# Side-chain swaps in an antibody Fv against a thioredoxin family protein

The target was a thioredoxin family protein from Metamycoplasmataceae.

Target sequence: MFSLLKFKEAEEFIKNNPNNIIYLLFTTNWCGDCHMMMPICESVSYEYSNHDNISFIQVDAEEAGIFRKDSPYKVERVPTHVFIKNSKIRSIMYEYITKDIIINEIDQLRYEK

Starting Fv, numbered sequentially along each chain: VH: EVQLQQSGPELVKPGASVKMSCKASGYTFTKYYMHWVKQKPGQGLEWIGFIITKFGVAKYNEKFKGKATLTSDKSSSTAYMELSSLTSKDSAVYYCARLDNGFEMKVYWGQGTTLTVSS VL: DVLMTQTPLSLPVSLGDQASISCRSSQSLQSSYGYTSLEWYLQKPGQSPKLLIYKLSDLASGVPDRFSGSGSGTDFTLKISRVEAEDLGVYYCFQRSYSPYTFGGGTKLEIK

In silico complex, binder last:
């Protein structure tokens, strides 16, 4: 289940949990494509509900003030999917992606040496 | 320069199917959806759906499910729409459009494809 | 579905007049942070639609500042401060906050 955090809270969580894999999702309330994507993202979060080291964070990109050119997480379009491990951005994906692509990305990060 | 070049006009009989094309140039085809819009003569615009070009996955307005099929070909940067079981109600101009969910919205439309369904 | 209702259906003007076009949505399009995802398009005869305004009031690239958008919640207005001949055509409002994405029925701006 995704936790909706303010941007500062999300950044603090990432800093304080370097051993976590973090799926960081940037959305806006007016974004119809985000509304279509959200059930898929939540379905992924339930498949990993027994993994305490995988965290699912949602941030409103307009509230955060980072929906712009040269944004710190490259939030240039919504939704933006950011995958983090060891407090570092490992991949960024935009708009609609399939459930299998999300799962594959998380599992690649889980099993990397 | 971004351009969307649509296929030429179609004259078809009721009950047939038609497949029209939208060739994109001037940008990375797989970074953007391709939307399709219907406009009947002298009437307004209806959103049909979009194809997610990167994955070949389509999303439809429920009104057009079973009528329209959206596909794409990454190698040719071309989106397609097939309309099946044609009736006179399907006579319209059909547009492809690259709509945008970016912070600075840039929108591009094809020139339209006129479909006439006539006995 | 979000129904988009435009008024008037036809708006006859003289060149140089101010014009005002209304759009109403069947449910609110406003975000919790004050942003509204409402677009306005102009379609001239024989042409594809052209984006004029996005996010309620932001002018698209190359659109002159005689165009303005405003509104809140469910009620939206496009204004043209001084109509020029190139402004004639059919105006559509468009929402894509909720699937299916929907257009208004159109308002034809034409010479008296």
């Amino acid at each position: 289940m995704f936790s909706l955090l303010k941007f500062k809270e999300a950044e603090e969580f990432i800093k304080n949990n370097p051993n976590n894999i973090i799926y960081l999702l940037f959305t806006t309330n007016w974004c119809g494509d985000c509304h279509m994507m959200m059930p898929i993202c939540e379905s992924v979060s339930y498949e990993y509900s027994n993994h305490d080291n995988i965290s699912f964070i949602q941030v409103d990109a307009e509230e955060a003030g980072i929906f712009r050119k040269d944004s710190p997480y490259k939030v240039e379009r919504v939704p933006t999917h950011v995958f983090i491990k060891n407090s570092k951005i490992r991949s960024i994906m935009y708009e609609y992606i399939t459930k299998d692509i999300i799962i594959n990305e998380i599992d690649q990060l889980r099993y990397e040496k | 320069e971004v351009q969307l070049q649509q296929s030429g006009p179609e004259l078809v009989k009721p009950g047939a199917s038609v497949k029209m094309s939208c060739k994109a140039s001037g940008y990375t085809f797989t970074k953007y959806y391709m939307h399709w819009v219907k406009q009947k003569p002298g009437q307004g615009l209806e959103w049909i759906g979009f194809i997610i070009t990167k994955f070949g996955v389509a999303k439809y307005n429920e009104k057009f499910k079973g009528k329209a099929t959206l596909t794409s070909d990454k190698s040719s940067s071309t989106a397609y729409m097939e309309l099946s079981s044609l009736t006179s109600k399907d006579s319209a101009v059909y547009y492809c459009a690259r709509l945008d969910n970016g912070f600075e919205m840039k929108v591009y439309w094809g020139q339209g494809t006129t479909l006439t369904v006539s006995s | 579905d979000v129904l988009m209702t435009q008024t008037p259906l036809s708006l006859p003007v003289s060149l140089g007049d101010q014009a005002s076009i209304s759009c109403r949505s069947s449910q609110s399009l406003q975000s919790s942070y004050g942003y509204t995802s409402l677009e306005w398009y102009l379609q001239k005869p024989g042409q594809s639609p052209k984006l004029l305004i996005y996010k309620l009031s932001d002018l698209a690239s190359g659109v002159p500042d005689r165009f303005s958008g405003s509104g809140s919640g469910t009620d939206f207005t496009l204004k043209i401060s001084r109509v020029e001949a190139e402004d004639l055509g059919v105006y559509y409002c468009f929402q894509r906050s909720y699937s299916p994405y929907t257009f208004g029925g159109g308002t034809k701006l034409e010479i008296k």

All structures and changes in binding were predicted by computation, and none was measured in the laboratory.

(1) With heavy-chain Y32S and light-chain Y101E engineered in, the Fv was predicted to be a looser partner for the target. In the starting baseline, heavy-chain Tyr32 rested against target Arg77, while light-chain Tyr101 hydrogen-bonded to target Asp33 and touched Met36. The variant could not be placed reliably, so its contacts were unknown. Losing two aromatic rings and putting a carboxylate near target Asp33 were plausible costs, but neither swap was tested alone.

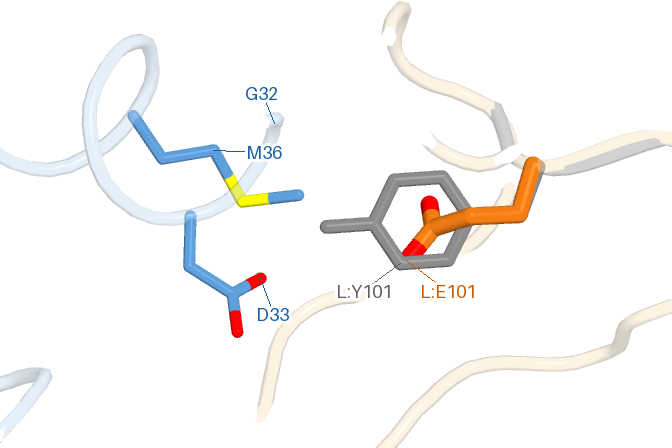
Light-chain Y101E near target Gly32, Asp33 and Met36, with the variant overlaid on the baseline pose (old side chain gray, new orange, target residues blue). Throughout, dashed lines are the polar contacts of just the one model drawn; only those that persist from model to model count as bonds in the text.

(2) The variant carrying light-chain Y33H and Y35N was modelled to associate with the target less readily than the baseline. The two tyrosines had only grazed target Asn29 and Trp30, respectively. Light-chain His33 now hydrogen-bonded to the former and Asn35 lay against the latter, but heavy-chain Asn101 lost its hydrogen bond to target Glu95. The new polar contacts apparently did not repay what was given up, and both tyrosines were kept.

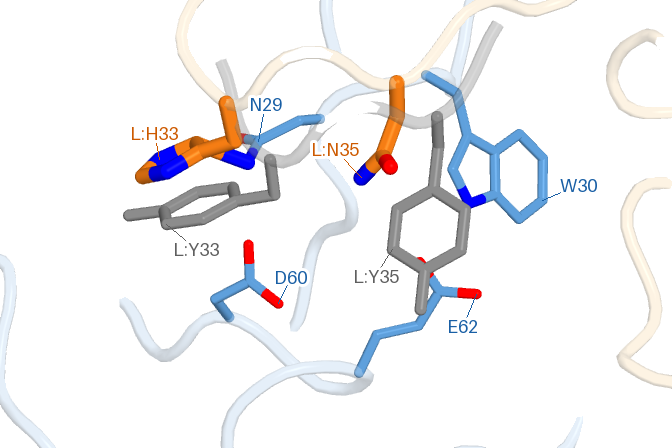
Light-chain Y33H and Y35N near target Asn29, Trp30, Asp60 and Glu62, with the baseline overlaid on the variant's pose.

(3) For light-chain S97T, the computation gave tighter binding. Serine and threonine alike made only marginal contact with target Gly32 and His35. The gains appeared in light-chain CDR-L1, where Ser31 formed a hydrogen bond to target His35 and Tyr33 settled against target Met38 and Pro39. The added methyl group may have helped seat this neighboring loop on the target helix. The variant became the baseline.

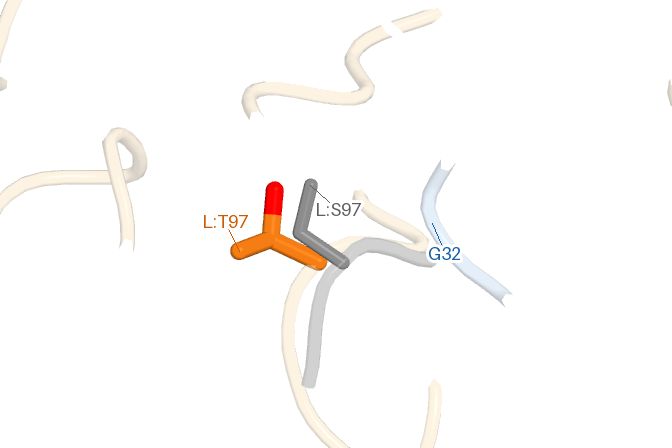
Light-chain S97T near target Gly32, with the earlier binder overlaid on the variant's pose.

(4) Per the model, heavy-chain Y33N with light-chain L56Y probably boosted affinity by a large margin. In CDR-H1, Asn33 gave up the tyrosine's packing against target Tyr96, kept the hydrogen bond to that residue's backbone, and added a backbone hydrogen bond with target Glu95. Heavy-chain Ile52, Phe55 and Asn101 gained contact with target Ile97, Met93 and Cys31, respectively, although Asn101 lost its bond to target Glu95.

Light-chain position 56 had no persistent target contact before or after. This suggested that the smaller heavy-chain residue allowed a closer fit, though no variant separated the swaps. Both were carried forward.

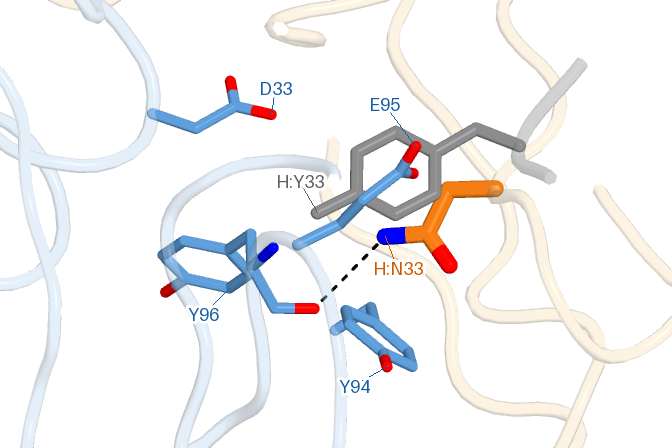
Heavy-chain Y33N with target Asp33, Tyr94, Glu95 and Tyr96.

(5) Heavy-chain G102L left predicted affinity greatly diminished versus the baseline. This CDR-H3 glycine had lightly brushed target Trp30, Phe67, Glu76 and Arg77, and leucine pressed against Arg77. The adjacent heavy-chain Asn101 exchanged its contacts with target Cys31 and Asp33 for hydrogen bonds to the backbone of Gly32 and Val78, while heavy-chain Asn33 lost its bond to target Glu95. The loop probably needed glycine's small size or backbone freedom here.

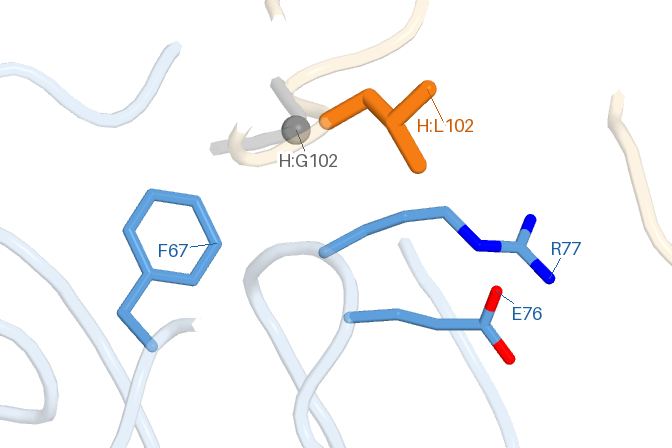
Heavy-chain G102L with target Phe67, Glu76 and Arg77.

(6) Under heavy-chain I52Q and G102L together, modelled binding was far worse. The leucine again met target Arg77. In CDR-H2, Ile52 had lain against target Tyr96 and Ile97, whereas Gln52 kept only Tyr96 and hydrogen-bonded to its backbone. Heavy-chain Asn33 lost its own bond to that backbone, suggesting competition between the two amides. Because G102L was already very costly alone, the glutamine's effect remained unresolved.

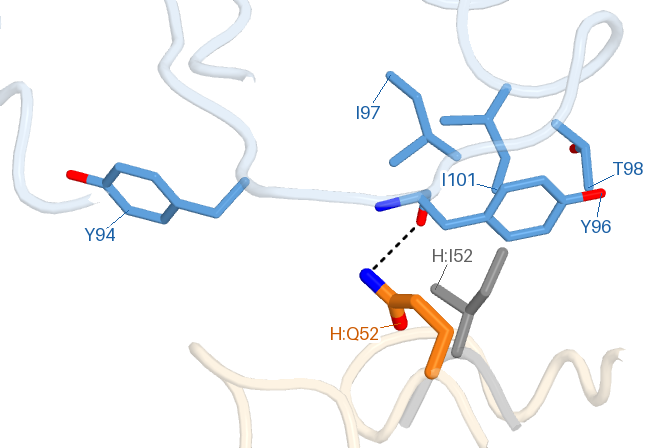
Heavy-chain I52Q with target Tyr94, Tyr96, Ile97, Thr98 and Ile101.

(7) Once heavy-chain K59R and N101L were introduced, the target was expected to find the Fv a far looser partner. Arg59 preserved the lysine's contacts with target Met36 and Tyr96 and added a hydrogen bond to Tyr96. Heavy-chain Asn101 had touched target Cys31, hydrogen-bonded to Asp33 and paired backbone to backbone with Val78. Leucine lost all of these and lay against target Trp30 instead. Displacement of this polar anchor seemed the likelier cause, although the swaps were not separated.

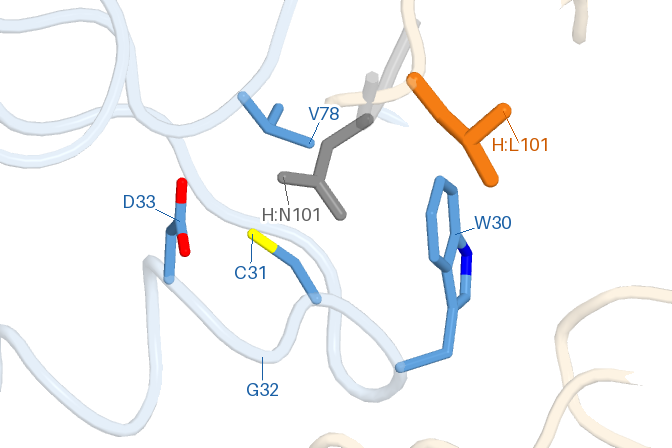
Heavy-chain N101L with target Trp30, Cys31, Gly32, Asp33 and Val78.

(8) The light-chain T97S variant, which restored the starting serine, was predicted to associate less readily than the baseline. Either residue made a backbone hydrogen bond to target His35, but with serine, light-chain Tyr33 lost its packing against target His35 and Glu42 and its hydrogen bond to Glu42. This supported the inference from variant 3 that threonine acted indirectly, by positioning CDR-L1.

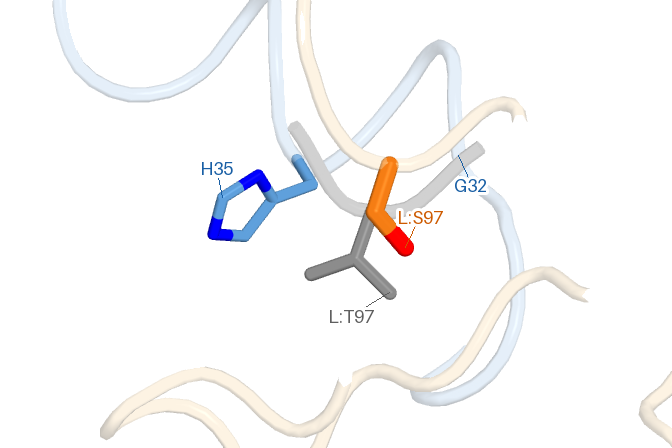
Light-chain T97S with target Gly32 and His35.

(9) For heavy-chain N101S combined with light-chain T97S, computed binding was weaker. Heavy-chain Ser101 kept the backbone pairing with target Val78 and touched Trp30, but lacked the asparagine's contacts with Cys31 and Asp33. Light-chain Tyr33 again lost packing against target His35 and Glu42. The decline resembled that of T97S alone, so no separate cost could be assigned to N101S. A small polar residue may have suited this position better than leucine.

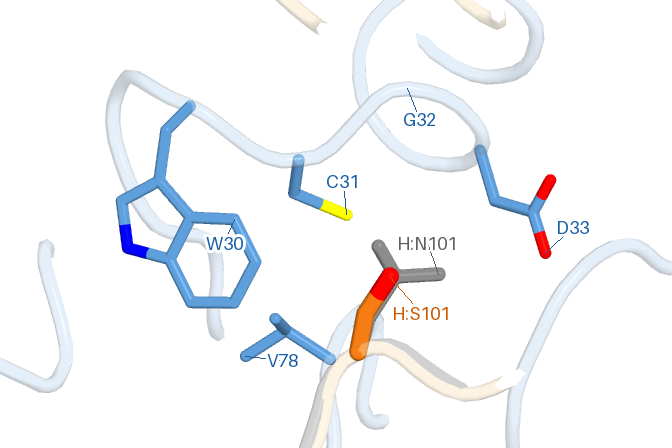
Heavy-chain N101S with target Trp30, Cys31, Gly32, Asp33 and Val78.

(10) According to the model, heavy-chain F55L probably lowered affinity. The CDR-H2 phenylalanine had spanned target Met93 and Ile101, whereas leucine reached Thr98 and Ile101 and left Met93. Heavy-chain Ile52 also lost target Ile97, and light-chain Tyr33 lost target Glu42. This largely nonpolar patch appeared to prefer a broad aromatic ring to a smaller branched side chain.

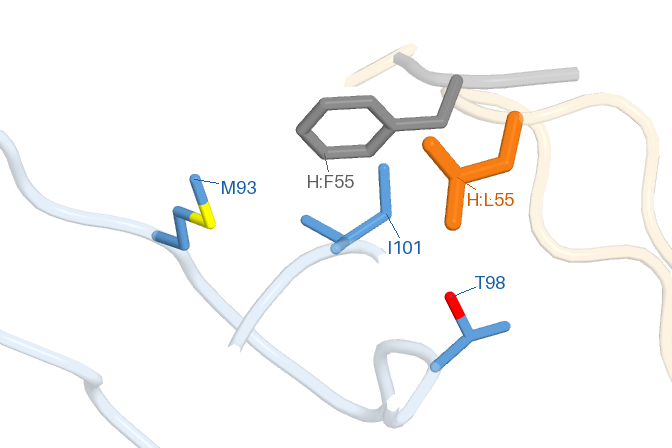
Heavy-chain F55L with target Met93, Thr98 and Ile101.

(11) With heavy-chain M105Q and light-chain T97S, expected affinity fell below that of the baseline. In CDR-H3, glutamine lay against target Trp30 as methionine had. Light-chain Ser97 kept its backbone bond to target His35, while light-chain Tyr33 lost the same contacts as in variant 8. T97S could therefore have accounted for the decline, leaving the glutamine's effect uncertain.

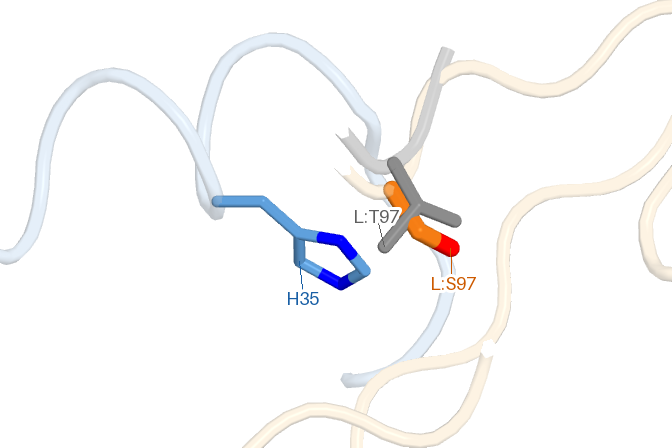
Light-chain T97S with target His35.

(12) Under heavy-chain L99P, predicted binding was worse. Both residues only skimmed target Glu95, and the contacts did not explain the result. Proline restricts the backbone and removes an amide hydrogen, which may have disturbed the base of CDR-H3.

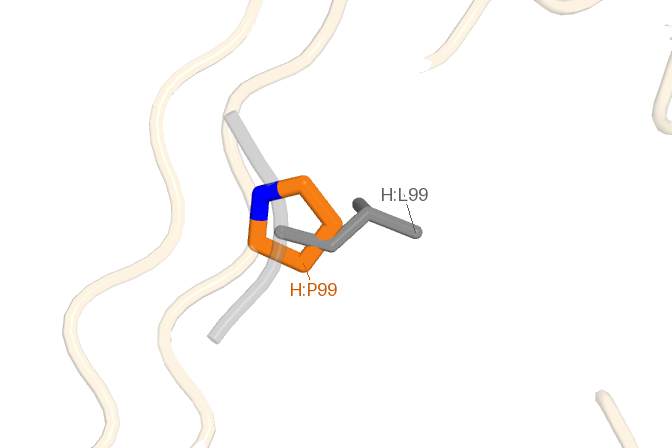
Heavy-chain L99P, with no target residue near enough to be drawn.

(13) Engineering in heavy-chain K54R and light-chain T36S made the Fv a tighter predicted partner. Heavy-chain Lys54 had scarcely reached target Ile92 and Met93, but arginine hydrogen-bonded to the Ile92 backbone and lay along Met93. Its guanidinium group, a versatile hydrogen-bond donor, plausibly suited this strand. Light-chain Ser36 retained the threonine's backbone pairing with target Asn29.

Elsewhere, heavy-chain Asn101 left target Cys31 and bonded to the backbone of Gly32 and Val78, and light-chain Tyr33 regained target Pro39. Light-chain Ser37 and Tyr54 lost contacts with target Trp30. Neither swap could be credited alone, and both entered the baseline.

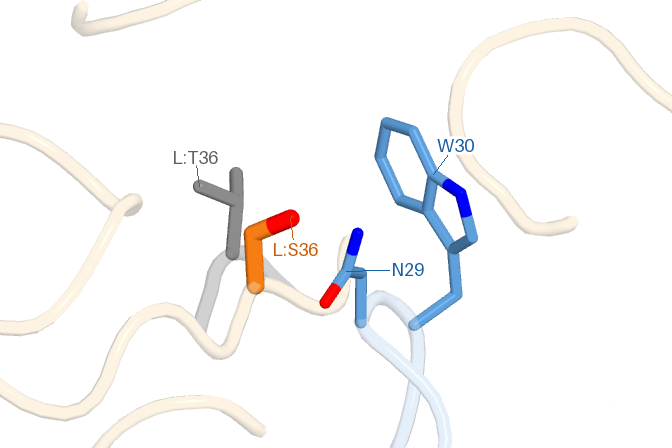
Light-chain T36S with target Asn29 and Trp30.

(14) The heavy-chain F103L variant was modelled to associate about as readily as the baseline. In CDR-H3, Phe103 had covered target Phe67, Arg68, Lys69 and Glu76 and paired with the Glu76 backbone. Leucine kept only the Phe67 contact, but heavy-chain Lys31 gained a salt bridge to target Glu76, which may have offset the loss. The swap was not carried forward.

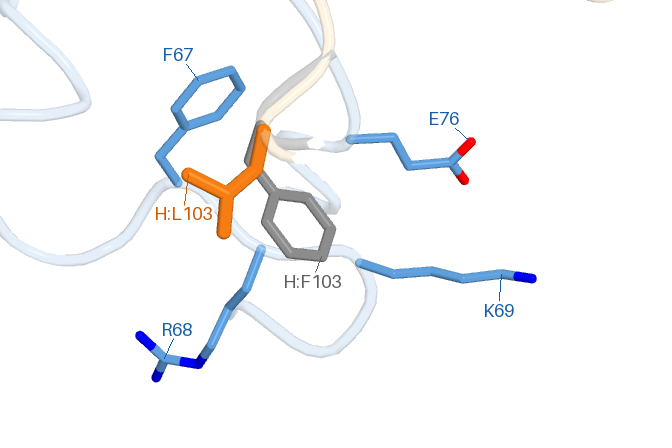
Heavy-chain F103L with target Phe67, Arg68, Lys69 and Glu76.

The best design overall was variant 13, which combined heavy-chain Y33N and K54R with light-chain T36S, L56Y and S97T. It was predicted to bind far better than the starting Fv, and its interface was modelled with confidence.

Final sequence: VH: EVQLQQSGPELVKPGASVKMSCKASGYTFTKYNMHWVKQKPGQGLEWIGFIITRFGVAKYNEKFKGKATLTSDKSSSTAYMELSSLTSKDSAVYYCARLDNGFEMKVYWGQGTTLTVSS VL: DVLMTQTPLSLPVSLGDQASISCRSSQSLQSSYGYSSLEWYLQKPGQSPKLLIYKYSDLASGVPDRFSGSGSGTDFTLKISRVEAEDLGVYYCFQRTYSPYTFGGGTKLEIK

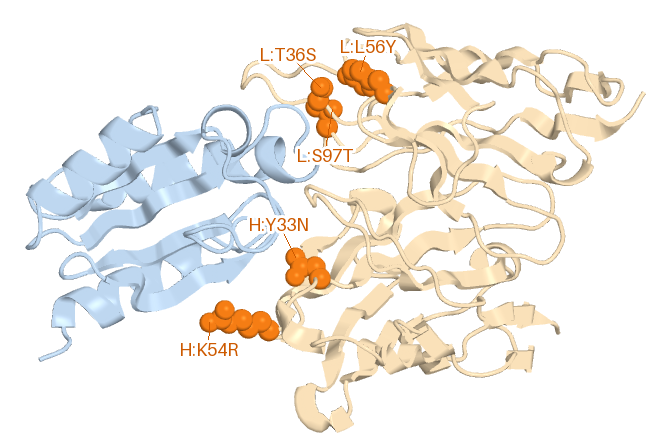
The final complex, with the target in pale blue, the Fv in pale orange and side chains that differ from the start as orange spheres.

Along target Ile92 to Ile101, the predictions favored heavy-chain residues that combined hydrogen bonds to the backbone with nonpolar packing. These were a compact amide at position 33 and arginine at 54, each adopted alongside another swap, with isoleucine retained at 52 and an aromatic ring at 55. In CDR-H3, they favored a small polar residue at 101, where asparagine paired with target Val78, followed by glycine at 102. Position 103 tolerated leucine despite the phenylalanine's broader contacts.

On the light chain, the predictions most clearly favored Thr97, which appeared to hold Tyr33 against the target helix from His35 to Glu42. The best design also kept light-chain Tyr35 against target Thr27 to Asn29, light-chain Lys55 at target Trp30 and Glu62, and light-chain Tyr101 bonded to target Asp33.

The predictions disfavored leucine at heavy-chain 102 or 55, proline at heavy-chain 99 and serine at light-chain 97. Less certainly, because the evidence came from paired swaps, they also argued against leucine at heavy-chain 101 and an acidic residue at light-chain 101.